The target is a protoglobin domain-containing protein from Pseudomonadota.

Target sequence: MKEIVRYLGIGTRSQLLAEQLWQHIEEPSGEIIGAFYRDTQQSAAGSLLEGRIIERLSVAQREHWHSLFNSGFDDAYLRRAALIGIKHHEMGLDPKWYIAAYALMKARFAEHLLLHTDVPLPLKSALVVTLEKYVAVDMALALSSYSSWLVD

Starting minibinder sequence: MTRRERRRALRKLLQAAFIIWFFLAYFFAAMDDDDDDDDDDDDDEDLEDMQELFKKLKRAMKKARKAMQ

All structures and binding effects described here are computed, not measured.

## Variant 1: positions 27 and 43

The binder takes F to E at position 27 and D to E at position 43. In this variant, predicted recognition of the target is far poorer than in the starting design, our baseline. Originally, F27 rests against target R56 and L57, and D43 forms a salt bridge with that arginine. The variant has no reliable modelled pose, but putting a charge beside a target leucine is a plausible cost.

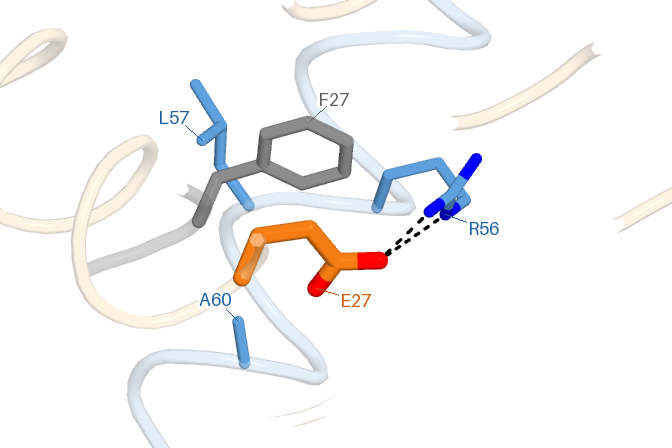
F to E at position 27, with the old side chain gray, the new one orange and target R56, L57 and A60 blue. Here and below, any dashes link polar atoms that lie close in one sampled model; the text counts only contacts that most of the models share.

## Variant 2: positions 16 and 27

With A to H at position 16 and F to W at position 27, the variant is expected to lose affinity. In the baseline, A16 lies against target T40 and F27 against target L57. Both replacements are larger and may crowd these sites, though the variant cannot be placed confidently enough to tell.

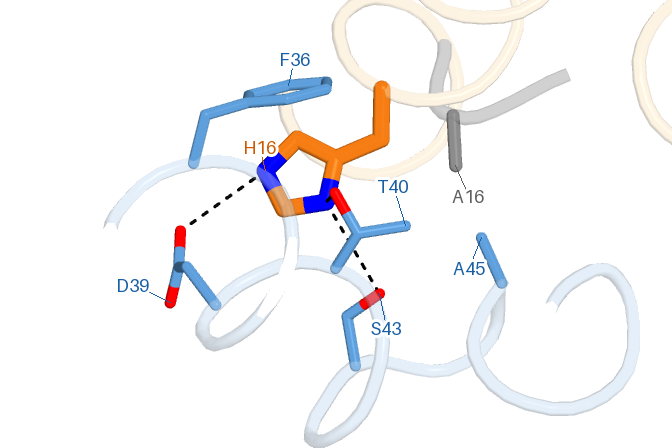
A to H at position 16, with target F36, T40 and S43.

## Variant 3: positions 16, 20 and 24

When A to E at position 16, I to L at position 20 and L to F at position 24 enter the baseline, predicted binding declines. The original residues line one helix face, covering target T40, L49 and M91. The new contacts are uncertain, so a poorly accommodated charge at position 16 is only one possible explanation.

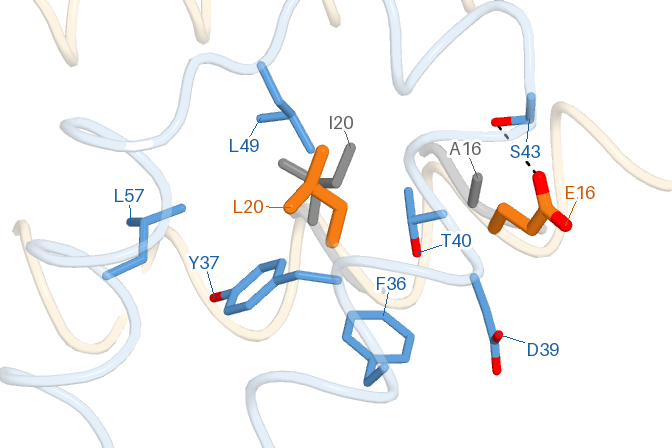
I to L at position 20 and A to E at position 16, with target F36, T40 and L49.

## Variant 4: positions 16 and 23

Carrying A to G at position 16 and F to M at position 23, the binder is predicted to bind like the baseline. G16 only grazes target T40. M23 keeps the ring's contacts with target F36, Y37 and Q61 and adds target L57, suggesting that a flexible hydrophobic chain can serve here. Neither substitution is kept.

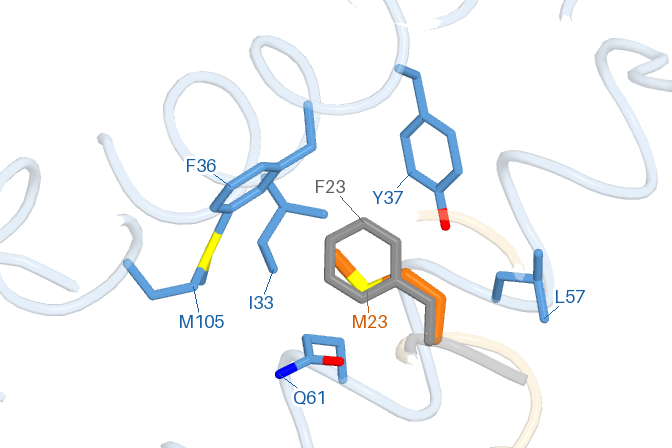
F to M at position 23, with target F36, Y37, L57 and Q61.

## Variant 5: positions 24, 54 and 57

If L to A at position 24, F to L at position 54 and L to A at position 57 are tested together, they are expected to come out behind the baseline. Binder L24 and F54 both touch target M91, while binder L57 meets target L48. Shrinking all three probably removes useful hydrophobic packing, although no dependable pose emerges to confirm it.

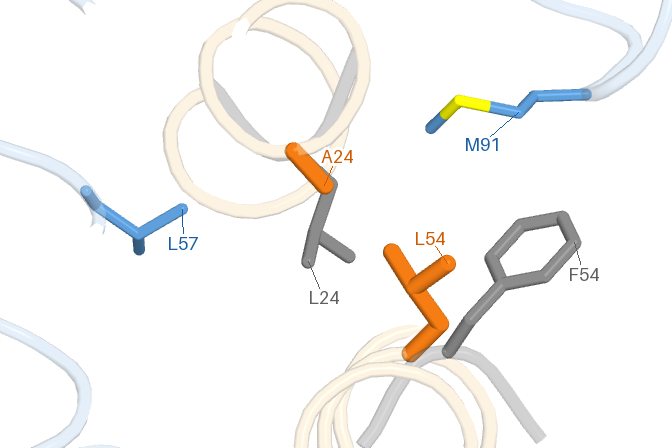
L to A at position 24 and F to L at position 54, with target L57 and M91.

## Variant 6: positions 18, 32 and 33

In the variant with F to Y at position 18, D to E at position 32 and D to F at position 33, predicted recognition improves. Y18 keeps target L93 and W97 and also reaches D94. The longer E32 preserves the salt bridge to target K87 while touching L83. F33 gives up salt bridges to target R79 and R80 to lie against A76 and R80.

Added packing may outweigh the lost charge pairs, though no substitution can be credited alone. All three enter the baseline.

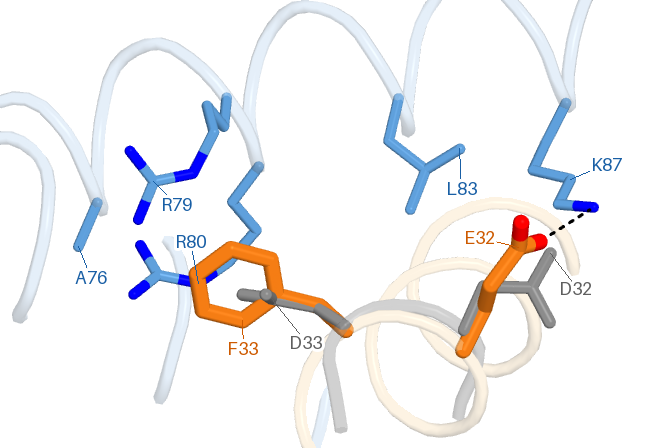
D to F at position 33 and D to E at position 32, with target A76, R79, R80, L83 and K87.

## Variant 7: positions 13 and 22

With L to N at position 13 and F to L at position 22, the variant is predicted to lose affinity. N13 gains hydrogen bonds to target S43 and the backbone of A44 and A45. L22 retains target H88, Y98 and A101 but no longer reaches L93 or Y102. The smaller side chain may underfill this site, at a cost the new hydrogen bonds do not repay.

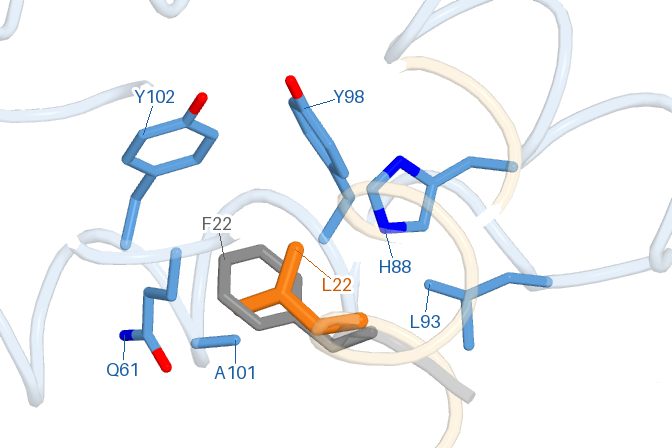
F to L at position 22, with target H88, L93, Y98, A101 and Y102.

## Variant 8: positions 28, 32 and 57

When F to Y at position 28, E to N at position 32 and L to F at position 57 are introduced, computed binding declines sharply. In the baseline, F28 covers target K87 and M91, and E32 pairs with that lysine. Neutral asparagine cannot form the salt bridge, which may contribute, but the variant's placement is too uncertain to separate the effects.

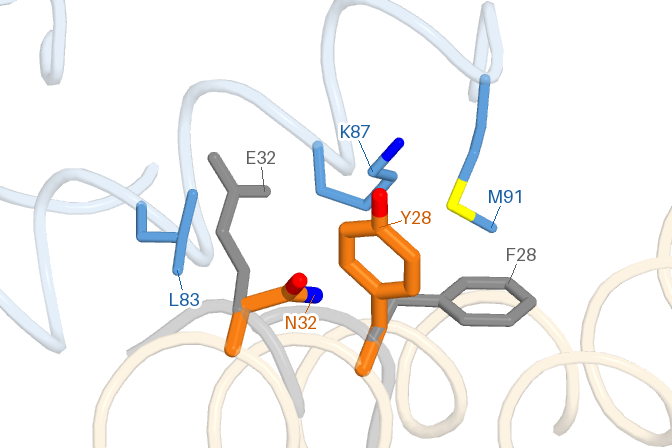
F to Y at position 28 and E to N at position 32, with target L83, K87 and M91.

## Variant 9: positions 15, 20 and 57

Carrying Q to M at position 15, I to R at position 20 and L to F at position 57, the binder is predicted to bind far worse. Beforehand, Q15 touches target W97, I20 meets target T40 and L49, and binder L57 meets target L48. No trustworthy pose results. A long, charged arginine in isoleucine's largely nonpolar site is a reasonable suspect.

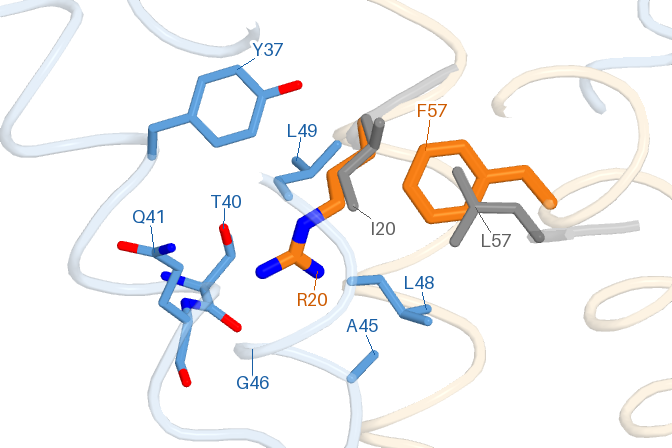
I to R at position 20 and L to F at position 57, with target T40, L48 and L49.

## Variant 10: positions 17 and 25

If A to L at position 17 and A to G at position 25 are tested, the pair is expected to come out ahead of the baseline. Position 17, previously without steady contact, now brushes target L48. G25 only skims target K87 and H88, where alanine packed. Elsewhere, Y18 gains a hydrogen bond to target W97 and I19 reaches target A101, while F22 loses some packing.

The helix may settle differently, but the contacts do not clearly explain the gain. Both substitutions are carried forward.

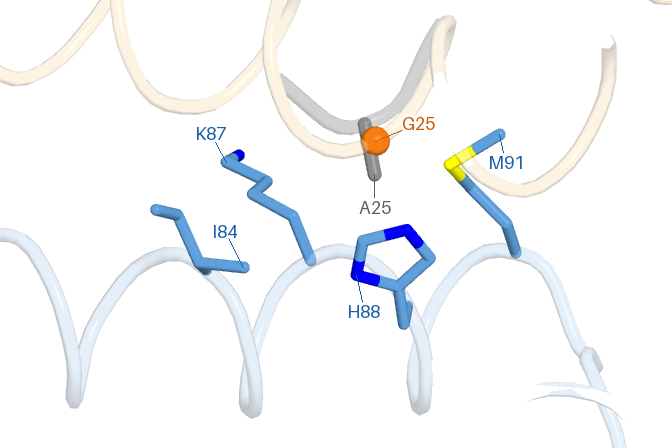
A to G at position 25, with target I84, K87, H88 and M91.

## Variant 11: positions 19 and 57

In the variant with I to Y at position 19 and L to F at position 57, modelled recognition is poorer than in the baseline. Y19 keeps target F36 and A101 and adds L104, which binder Q15 lets go. Binder position 57 hardly reaches target L48 with either side chain. These contacts leave the decline unexplained: touching more residues need not help.

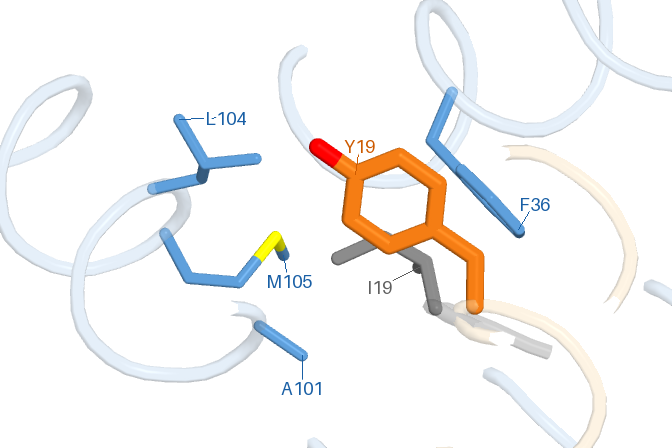
I to Y at position 19, with target F36, A101, L104 and M105.

## Variant 12: positions 13 and 29

With L to R at position 13 and A to L at position 29, the variant is expected to lose a great deal of affinity. Position 13 shifts from target S43 and A45 to A44. L29 meets target L83 and I84 just as alanine does, but nearby binder E32 loses its packing against target L83 and K87. Extra bulk at position 29 may wedge the helices apart, though R13 could also contribute.

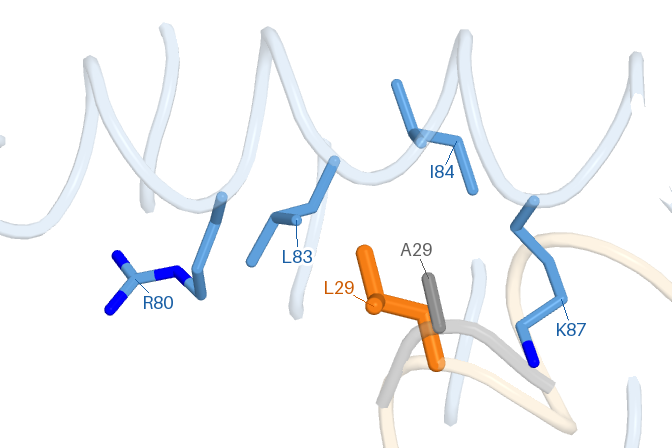
A to L at position 29, with target R80, L83, I84 and K87.

## Variant 13: positions 18 and 24

When Y to F at position 18 and L to K at position 24 are introduced, predicted binding falls steeply. F18 still lies against target L93 and W97 but lacks the hydrogen bond to the latter. Position 24 moves from target L57 to M91, and binder I20 loses target T40 and L49. Lysine's charge plausibly disrupts this hydrophobic stretch, although the effect of the missing hydroxyl cannot be separated out.

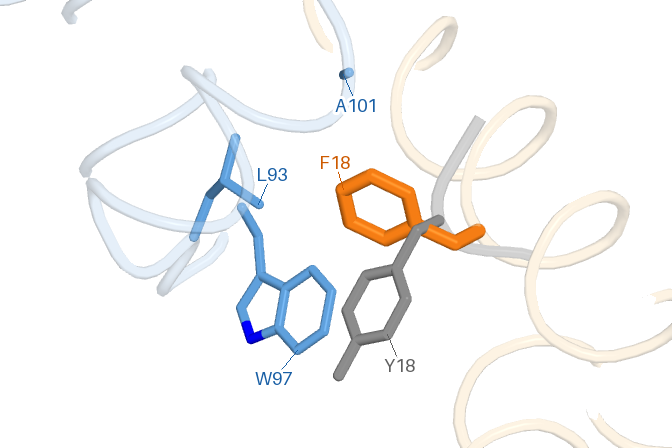
Y to F at position 18, with target L93, W97 and A101.

## Variant 14: positions 21 and 57

Carrying W to M at position 21 and L to V at position 57, the binder is predicted to bind better than the baseline. M21 covers target M91, G92 and L93 as tryptophan does, and V57 remains at the fringe of target L48. Binder F22 regains target L93 and adds M105, although Y18 loses its hydrogen bond. The slimmer methionine may let the neighbouring ring seat more fully. Both substitutions join the baseline.

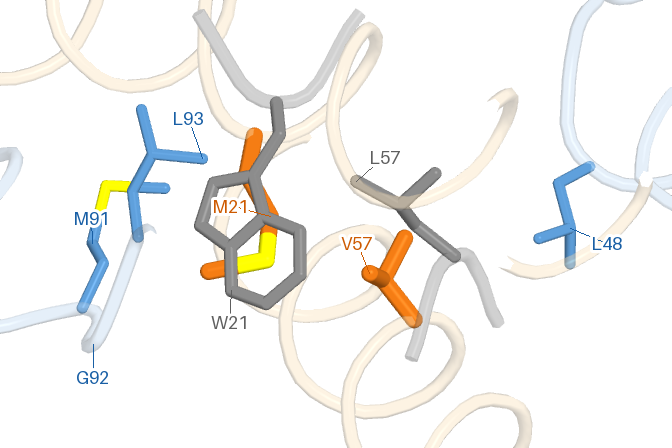
W to M at position 21 and L to V at position 57, with target L48, M91, G92 and L93.

## Variant 15: positions 23 and 27

If F to P at position 23 and F to Y at position 27 are tested, they are expected to trail the baseline. F23 by now contacts target I33, F36, Y37, L57, Q61 and M105; proline loses I33, Q61 and M105. Y27 keeps target L57 and adds A60. Proline is the likelier liability, since it fills less space and lacks the backbone NH that helps hold a helix together.

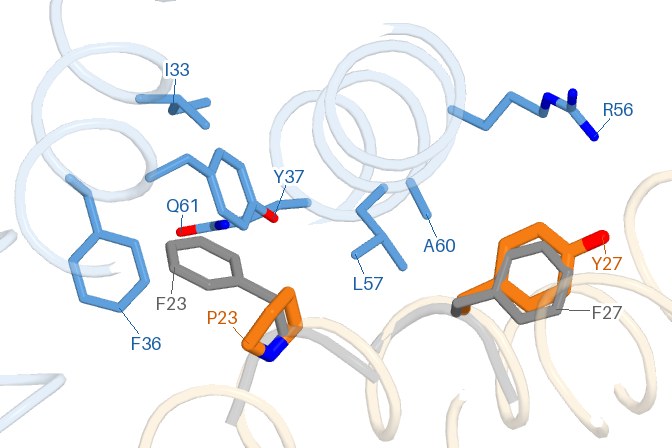
F to P at position 23 and F to Y at position 27, with target F36, Y37, L57 and A60.

## Variant 16: positions 15, 23 and 27

This variant combines Q to R at position 15, F to P at position 23 and F to Y at position 27. Its predicted recognition is far poorer than the baseline's. Like glutamine, R15 touches target W97, while P23 now retains only target Y37 and L57. Arginine is the sole difference from variant 15, so it appears to deepen the loss in this background.

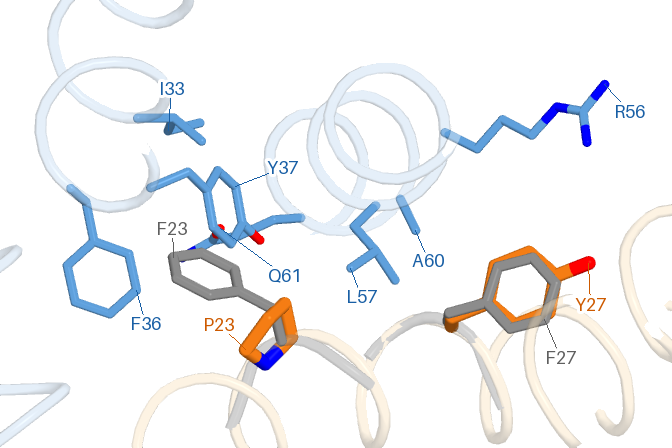
F to P at position 23 and F to Y at position 27, with target I33, Y37, L57 and Q61.

## Variant 17: positions 12, 20 and 31

With K to R at position 12, I to L at position 20 and M to I at position 31, the variant is expected to keep the baseline's affinity. Positions 12 and 31 make at most glancing contact before or after. L20 preserves the packing against target T40 and L49, which hints that the other substitutions caused variant 3's decline. The baseline is unchanged.

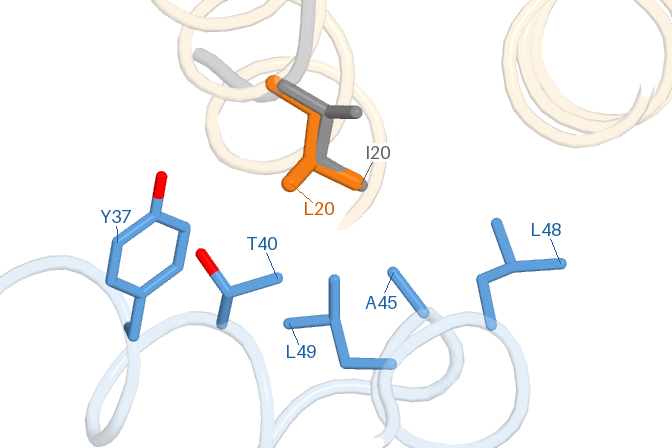
I to L at position 20, with target Y37, T40 and L49.

## Variant 18: positions 27 and 48

When F to Y at position 27 and E to K at position 48 are introduced, predicted binding holds steady. Either ring rests on target L57, and binder position 48 has no lasting contact with either charge. Tyrosine thus seems tolerated, strengthening the case against proline in variant 15. Neither substitution is kept.

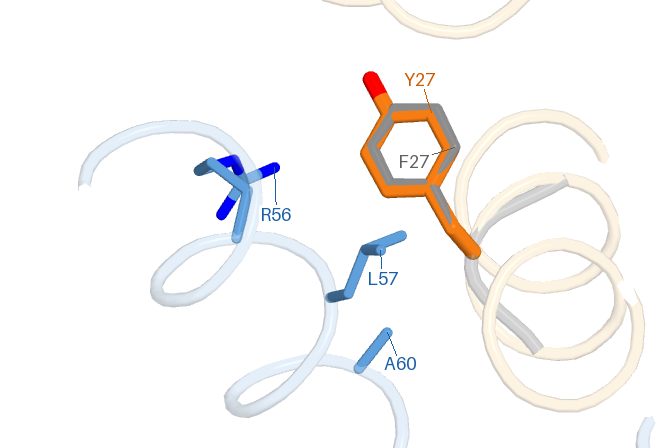
F to Y at position 27, with target R56, L57 and A60.

## The resulting design

Variant 14 is the best overall, with predicted binding far better than that of the starting design. Its substituted residues are L17, Y18, M21, G25, E32, F33 and V57.

Final sequence: MTRRERRRALRKLLQALYIIMFFLGYFFAAMEFDDDDDDDDDDDEDLEDMQELFKKVKRAMKKARKAMQ

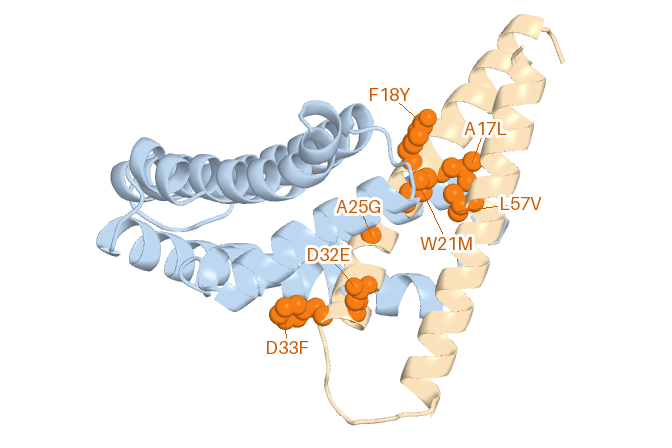
The whole final complex, with the target pale blue, the binder pale orange and side chains that differ from the start as orange spheres.

## What this target wants

The predictions favor a largely hydrophobic face on the binder's first helix. At its centre, F22 sits among target L93, Y98, A101, Y102 and M105, F23 against target I33, F36 and Y37, and Y26 against target Q61, H64, I84 and H88. Around them, the models favor isoleucine or leucine at position 20, leucine at 24, and phenylalanine or tyrosine at 27. Methionine appears tolerated at 23 and is part of a predicted gain at 21. Small residues appear to suit positions 16, 25 and 29.

Toward the edges, the favored design places Y18 on target W97, F28 on target K87 and M91, and F33 on target A76, R79 and R80. Acidic side chains meet the target's basic ones: E32 pairs with K87, D46 with R52 and R56, and D49 with R52. The binder's second helix adds nonpolar contacts through M50, L53 and F54.

The predictions disfavor charges at binder positions 20, 24 and 27, proline at 23, leucine at 22, extra bulk at 16 or 29, arginine at 15 and loss of the acid at 32. Every variant with tyrosine at 19 or phenylalanine at 57 also falls behind. Because the substitutions come in groups, these preferences for individual positions remain inferences.